The target was the YlxR domain-containing protein from the Terrabacteria group.

Target sequence: MKHVPLRMCVACRKRRPKGELLRVVLTEGGFLLDPTGKLPGRGAYVCPDNPDCWTEKKLRRFAGGRAKALSEALMAHLGGKDGQNTHLPAG

Starting antibody Fv, numbered sequentially along each chain: VH: EVQLLESGGGLVQPGGSLRLSCAASGFTFSDYLMSWVRQAPGKGLELVSDIFNNDGGYATYYSDSVKDRFTISRDDSKNTLYLQMNSLRAEDTAVYYCTVEDQYYFDYWGQGTLVTVSS VL: DIQLTQSPSSLSASVGDRVTITCRASQSISSSSNTKLHWYQQKPGKAPKLLIYRVSTLQSGVPSRFSGSGSGTDFTLTISSLQPEDFATYYCQHGYSDTDTFGGGTKVEIK

This is the structural model for those sequences.
Amino acid sequence: MKHVPLRMCVACRKRRPKGELLRVVLTEGGFLLDPTGKLPGRGAYVCPDNPDCWTEKKLRRFAGGRAKALSEALMAHLGGKDGQNTHLPAG
Amino acid sequence: EVQLLESGGGLVQPGGSLRLSCAASGFTFSDYLMSWVRQAPGKGLELVSDIFNNDGGYATYYSDSVKDRFTISRDDSKNTLYLQMNSLRAEDTAVYYCTVEDQYYFDYWGQGTLVTVSS
Amino acid sequence: DIQLTQSPSSLSASVGDRVTITCRASQSISSSSNTKLHWYQQKPGKAPKLLIYRVSTLQSGVPSRFSGSGSGTDFTLTISSLQPEDFATYYCQHGYSDTDTFGGGTKVEIK
């Protein structure tokens, strides 16, 4: 019997297969992005394919005062990797 | 079938403390963000606090009205949600509901436990 | 923060009536595919029950006489033919931004 582990995105709160999500780890110095999933510590998960999930507003309930910094880190890591911002916002 | 059973409510004097519990069954408790929502007598609904599961590092949120007085916690091994309420005030008088949150809506609700703060 | 204003605050209606309840947001909460505006029913002495999530999706077990619609700042819950068990208070709620905010409620009473 095969079961794909699911995790919840902290921004949109959908549960998705763990491998489809970007792991982040809170350290004393702030959030570290963990694309390989190998960093020690308690992790949280964010959709890497939905820009709405990287906004400060969507992250505030999870990250509190660190939401702006986390948003900027996610946008830097994920935003623009596929080039231009040419699509209309999906929502 | 999903069940949420709140307990620990009662009559308490201003400045007192209570600990609410919510026993959950019928779903995988550790997969969900859990919340406390309250309703003062004859009034509307107010989000009190929520807590992420392990996928969100157990991060917590508190409304401004309860911040620094209330502490939310969960024990995933016991399928139980808690609310420690300290420094209680008359305006904390309400029915407190345990809820399961899914994508920013409150899917399942317990029947509530009444907290009365009165001299 | 986004405020929700429900109207009317109360109404009286007869069995069989079509009832319309509105929820207005202080700023737009629409998105292209996932507007987080939800509706709950609460009967006296009972917990709220989710009726409709994401504007128009009926929760399992909710009768088809309930429907939701709207976009932008204006949202509507409609009961197409009021039944005796529908006399209750109805709340809207949004899940946008960093808060979950409820409307003030609309009480539907027997005329």

Every structure and binding effect described here was predicted by computation, not measured.

In this model, VH Gly56Ala, in CDR-H2, appeared to leave the binder worse at binding the target. The glycine had grazed target Val10, Ala44 and Phe62, and alanine rested against Phe62. VL Ser97 gained a backbone hydrogen bond to target Arg61, but VH Asp55 lost its bond to the target Met8 backbone, suggesting that even a methyl group disturbed the loop. The starting Fv remained the working design.

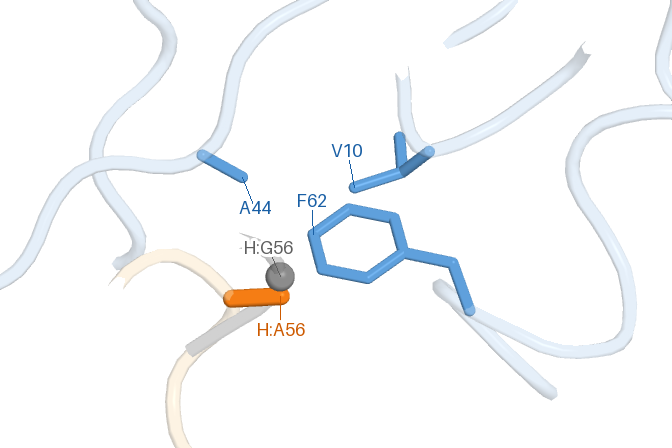
VH Gly56Ala near target Val10, Ala44 and Phe62, with the old residue in gray, the new in orange and the target's residues in blue. Each close-up shows one of several predicted models, with close polar atoms joined by dashes; a bond that most other predictions lack is treated as absent in the text.

For the variant combining VH Phe52Leu, Asp55Met and Ala59Trp, all in CDR-H2, predicted binding deteriorated. Of Phe52's target partners (Met8, Val10, Arg61 and Phe62), leucine kept only Met8. Met55 lay against target Leu6, Arg7 and Arg15 but gave up the Arg7 salt bridge. Trp59 reached beyond target Phe62 to Leu26, Arg42, Gly43 and Ala44. The pose shifted, so no single swap could be blamed, and none was kept.

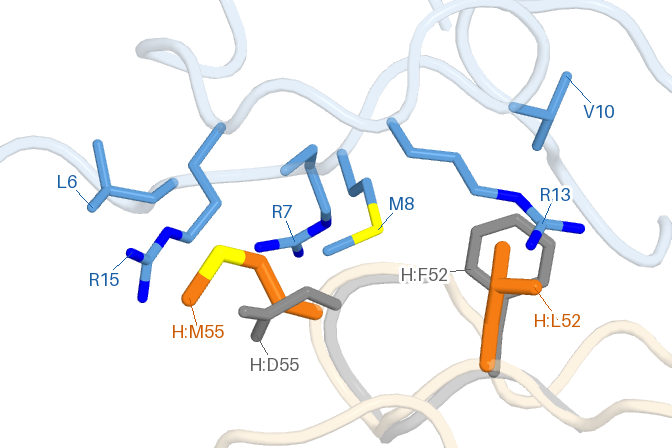
VH Asp55Met and Phe52Leu near target Leu6, Arg7, Met8, Val10, Arg13 and Arg15, with the old binder laid onto the new pose.

With VH Gly56Glu and Glu101Ser engineered into the binder, the target was predicted to find it a far looser partner. No reliable pose emerged. Glutamate may have crowded position 56, and serine could not replace the salt bridge from CDR-H3 Glu101 to target Arg13, but these effects were not separated. Both swaps were dropped.

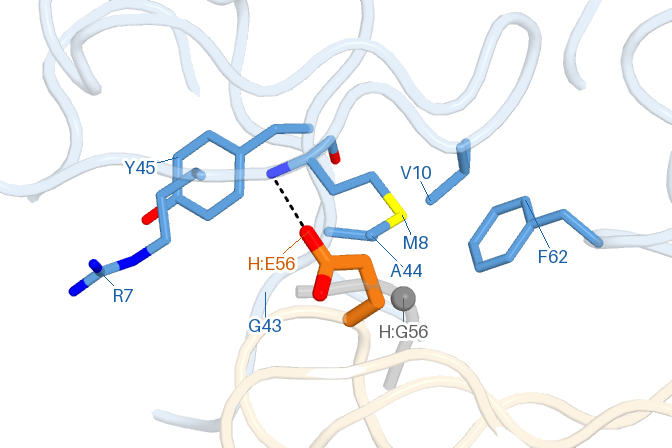
VH Gly56Glu near target Met8, Val10, Gly43, Ala44 and Phe62.

VH Phe52Tyr appeared to make the modelled binder better at binding the target. The ring kept its contacts with target Met8, Val10, Arg61 and Phe62, while the tyrosine also met Arg13 and hydrogen-bonded to it and to the Val10 backbone. The added hydroxyl probably satisfied polar groups beside an already good aromatic fit. This became the working design.

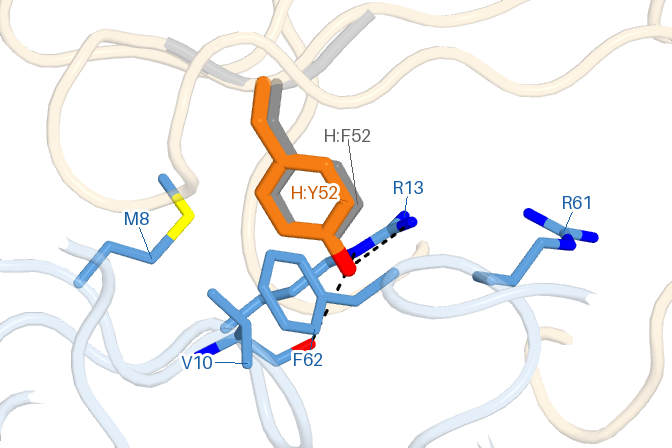
VH Phe52Tyr among target Met8, Val10, Arg13, Arg61 and Phe62.

For the VH Gly57Phe variant, computed binding deteriorated sharply. This CDR-H2 glycine had only brushed target Arg42 and Gly43, and with phenylalanine the complex could not be placed with confidence. The loop as it stood may have had no room for a ring, and the swap was set aside.

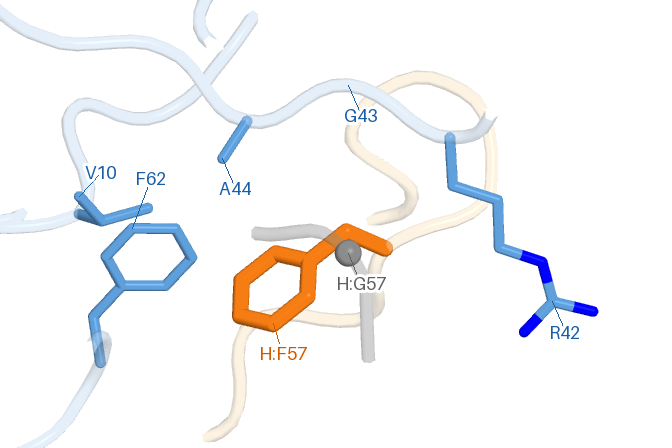
VH Gly57Phe near target Val10, Arg42, Gly43, Ala44 and Phe62.

Given VH Tyr104Trp together with VL Ser31Asp and Ser33Thr, the binder was expected to be a tighter partner for the target. In CDR-H3, tryptophan kept the hydrogen bond to the target Ala11 backbone and the contacts with Cys12 and Arg13. It lost tyrosine's hydrogen bond to Arg13 but reached Arg61, and broad aromatic rings generally suit arginine.

In CDR-L1, neither serine had held a steady contact. Asp31 formed a salt bridge with target Lys58, though close to the like charge of target Asp52, and Thr33 skimmed target Asn50 and Asp52. All three swaps entered the working design, with their separate contributions unknown.

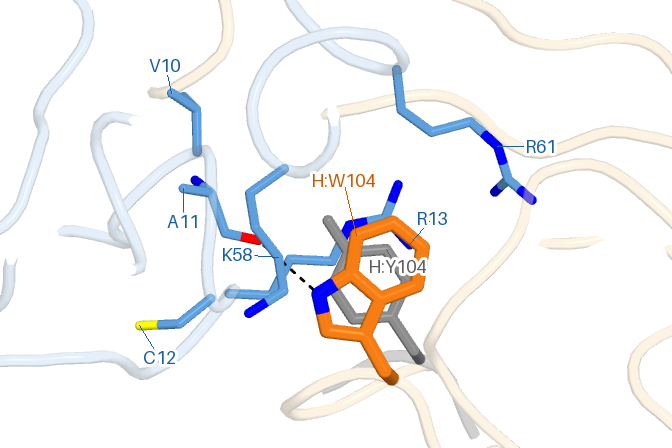
VH Tyr104Trp near target Ala11, Cys12, Arg13, Lys58 and Arg61.

In the model, VH Gly57Phe paired with VH Asp102Glu seemed to leave the binder much worse at binding. Gly57 had been in faint contact with target Arg42, and CDR-H3 Asp102 with target Arg13. The variant had no dependable pose, so little could be learned about the longer acid. Neither swap was kept.

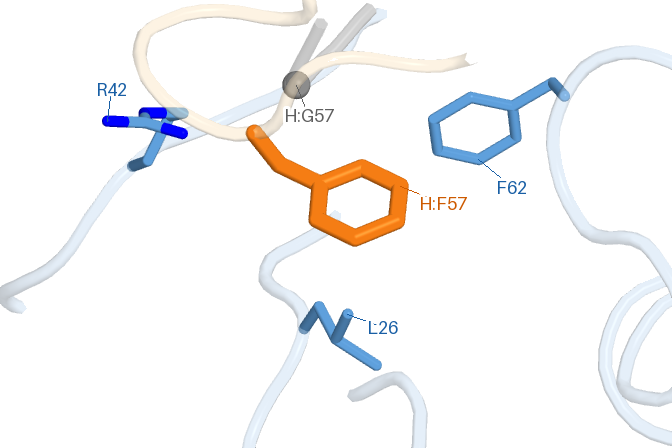
VH Gly57Phe near target Leu26, Arg42 and Phe62, with the variant laid onto the earlier design's pose.

For VH Gly57Phe alone on the same working design, predicted binding fell steeply. The glycine's light touch on target Arg42 again gave way to an uncertain pose. The phenylalanine was therefore enough to cause such a loss without Glu102, and it was not adopted.

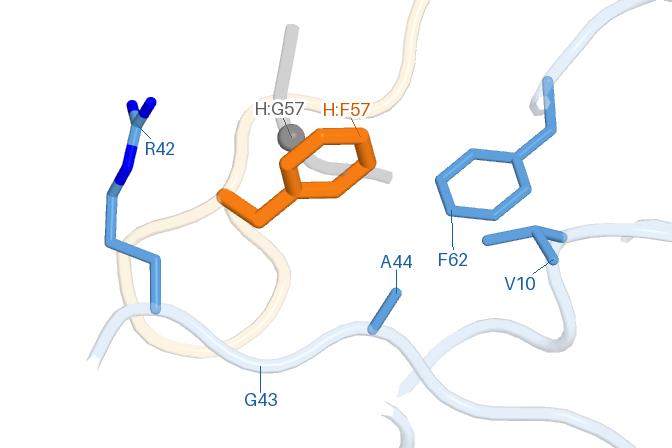
VH Gly57Phe beside target Val10, Arg42, Gly43, Ala44 and Phe62.

If VH Tyr52Phe and Gly57Phe were built in together, the prediction was that the target would meet a far looser partner. The binder took a different pose, in which Phe57 lay against target Phe62. Phe52 touched only target Arg7 and Met8, without tyrosine's hydrogen bonds to Val10 and Arg13. Removing the hydroxyl evidently did not help the original pose accept the new ring, and the working design stood.

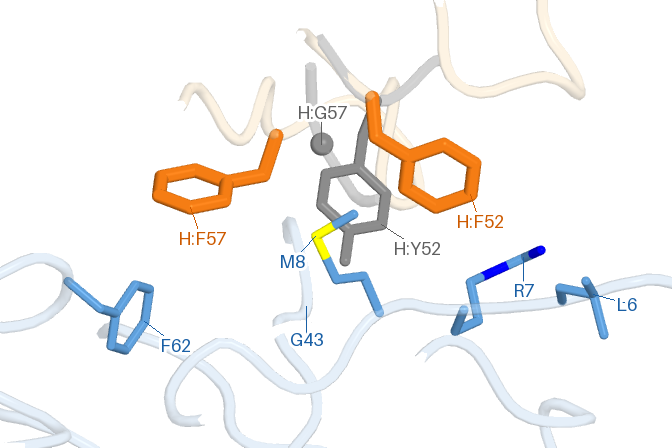
VH Tyr52Phe and Gly57Phe near target Arg7, Met8, Gly43 and Phe62, with the old binder laid onto the new pose.

VH Asp31Gln, in CDR-H1, appeared to leave the modelled binder no better or worse at binding. Aspartate had formed a salt bridge with target Arg15, and glutamine stayed against that arginine with a hydrogen bond instead. The charge seemed dispensable here, but with nothing gained, VH Asp31 stayed.

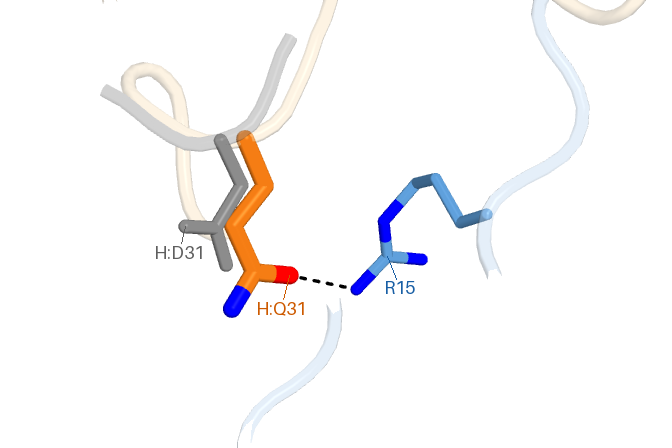
VH Asp31Gln beside target Arg15.

For the variant carrying VH Asn54Gln and Gly57Phe, predicted binding improved. Asn54, in CDR-H2, had leaned on target Arg42 and hydrogen-bonded to it, whereas glutamine hardly reached it. Phe57 now settled against target Leu26, Arg42, Gly43, Ala44 and Phe62, a largely nonpolar patch where strand residues meet a helix. VL Gly95 gained a backbone hydrogen bond to target Lys58, while the salt bridges from VH Asp55 to target Arg7 and from VL Asp31 to target Lys58 were lost.

Phe57 alone had been harmful on this same working design, so Gln54 made the difference, perhaps by releasing Arg42 and letting the ring in. Both swaps were carried forward.

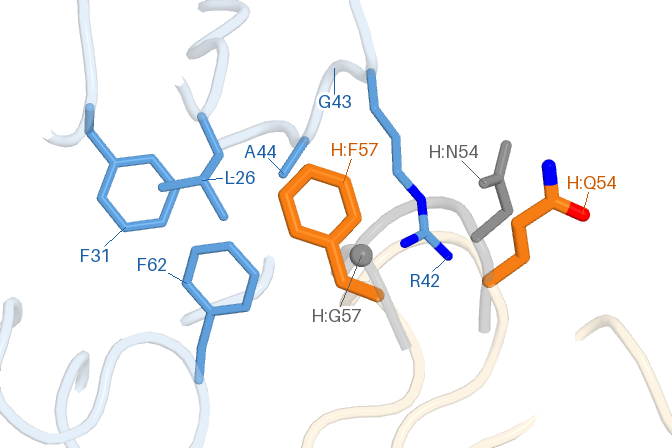
VH Gly57Phe and Asn54Gln near target Leu26, Phe31, Arg42, Gly43, Ala44 and Phe62.

With VH Asp31Ala and VL Thr33His introduced, the target was expected to find the binder an essentially unchanged partner. Alanine still touched target Arg15 without the salt bridge, and histidine lost threonine's marginal contact with target Asn50 and Asp52. Neither position seemed to contribute much, and the swaps were not kept.

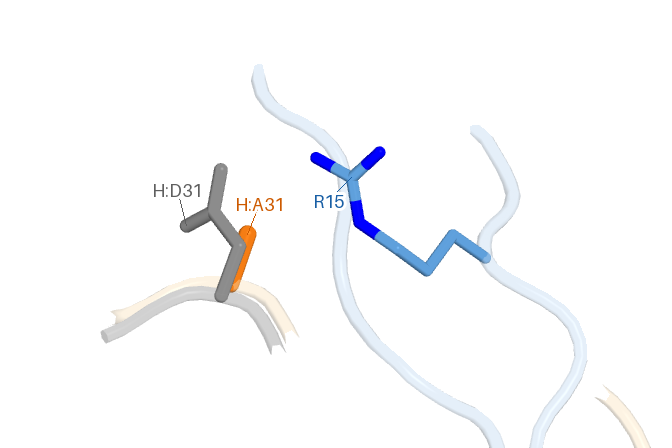
VH Asp31Ala beside target Arg15.

In this model, VL Ser32Val, in CDR-L1, seemed to leave binding about where it was. Serine had hydrogen-bonded to target Asp52 through both backbone and side chain. Valine kept the backbone bond and replaced the other with nonpolar contact, while VL Asp31 regained its salt bridge to target Lys58. The changes may have balanced out, and Ser32 was retained.

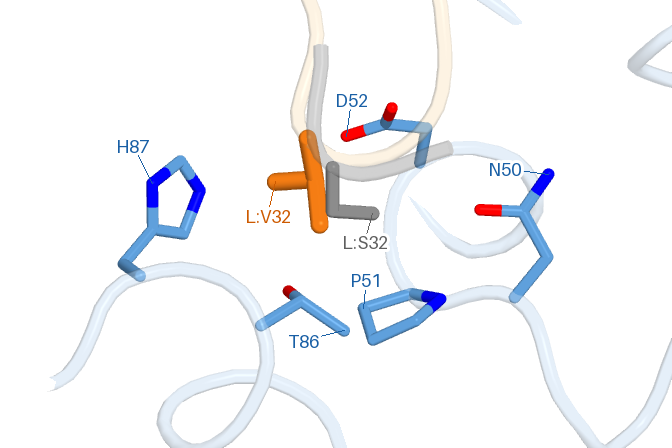
VL Ser32Val near target Asn50, Pro51 and Asp52.

For the VL Asp31Leu variant, computed binding persisted more or less unchanged. Leucine lay against target Asp52 as aspartate had, without the charge repulsion, and VH Trp104 gained contact with target Lys58. However, VL Ser32 lost its side-chain hydrogen bond to Asp52, which may have offset the relief. The working design kept VL Asp31.

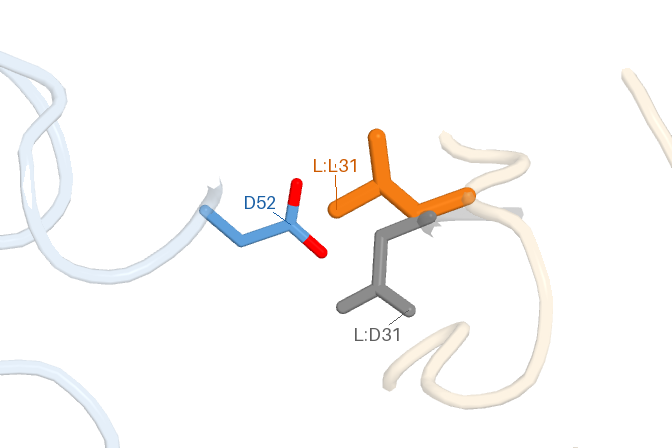
VL Asp31Leu beside target Asp52.

Were VH Tyr52Leu engineered in, the target was predicted to find the binder a looser partner. Leucine touched only target Phe62, losing tyrosine's hydrogen bonds and its contacts with Met8, Val10, Arg13 and Arg61. VH Leu33 picked up target Met8, but a shorter aliphatic side chain apparently could not span this site. Tyr52 stayed.

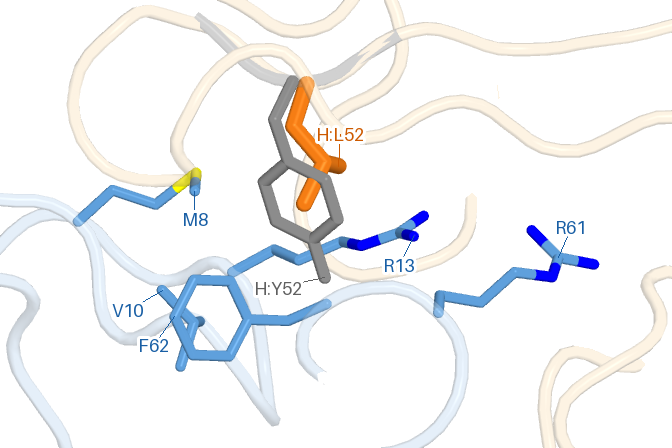
VH Tyr52Leu among target Met8, Val10, Arg13, Arg61 and Phe62.

The reversal VH Phe57Gly appeared to make the modelled binder worse at binding. The ring's contacts with target Leu26, Arg42, Gly43, Ala44 and Phe62 shrank to a glancing one with Arg42. Because Gln54 was still present, this indicated that the phenylalanine itself contributed to the pair's gain, and Phe57 was retained.

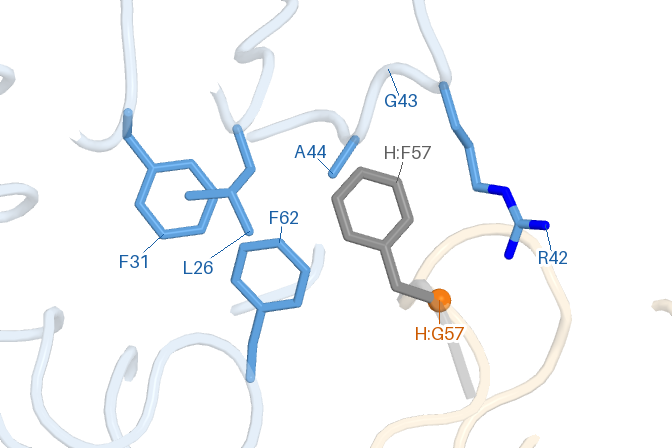
VH Phe57Gly near target Leu26, Arg42, Gly43, Ala44 and Phe62.

For the VL Tyr96Phe variant, in CDR-L3, predicted binding stayed about the same. Tyrosine had only just reached target Lys58, whereas phenylalanine rested against both Lys57 and Lys58. VL Asp98 traded its close fit against target Arg60 for contact and a salt bridge with Arg61. The contacts did not explain the lack of gain, and the swap was not adopted.

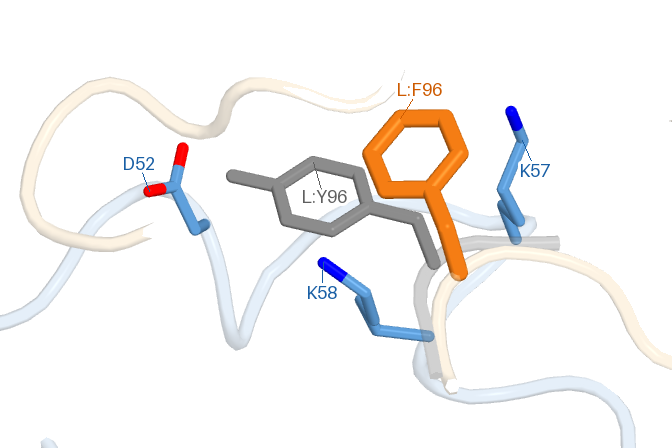
VL Tyr96Phe near target Asp52, Lys57 and Lys58.

The best design overall carried VH Phe52Tyr, Asn54Gln, Gly57Phe and Tyr104Trp with VL Ser31Asp and Ser33Thr. It had a confidently modelled interface and was predicted to bind far better than the starting Fv.

Final sequence: VH: EVQLLESGGGLVQPGGSLRLSCAASGFTFSDYLMSWVRQAPGKGLELVSDIYNQDGFYATYYSDSVKDRFTISRDDSKNTLYLQMNSLRAEDTAVYYCTVEDQWYFDYWGQGTLVTVSS VL: DIQLTQSPSSLSASVGDRVTITCRASQSISDSTNTKLHWYQQKPGKAPKLLIYRVSTLQSGVPSRFSGSGSGTDFTLTISSLQPEDFATYYCQHGYSDTDTFGGGTKVEIK

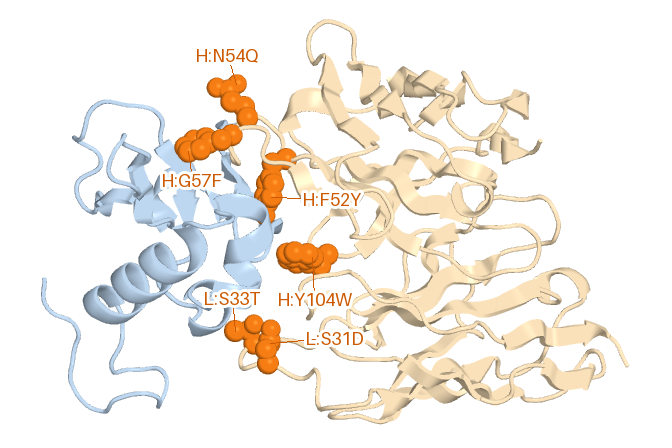
The whole final complex, with the target in pale blue, the binder in pale orange and side chains that differ from the start as orange spheres.

The predictions favored aromatic side chains in VH against this arginine-rich surface. VH position 52 did best with tyrosine, whose ring spanned target Met8, Val10, Arg61 and Phe62 while it hydrogen-bonded to Val10 and Arg13. Phenylalanine at VH 57 covered the patch around target Leu26, Ala44 and Phe62, but helped only alongside VH Gln54. VH Trp104 lay against target Cys12, Arg13 and Arg61, though its benefit was never isolated.

Around these rings, the favored design kept acids facing the target's arginines: VH Asp50 with Arg13 and Arg61, VH Glu101 with Arg13, and VL Asp98 with Arg60. None was tested alone. VH position 31 and VL positions 31 to 33 and 96 tolerated substitutions with little predicted effect. The predictions argued against leucine at VH 52, against replacing VH Gly56 even with alanine, and against adding VH Phe57 while Asn54 remained.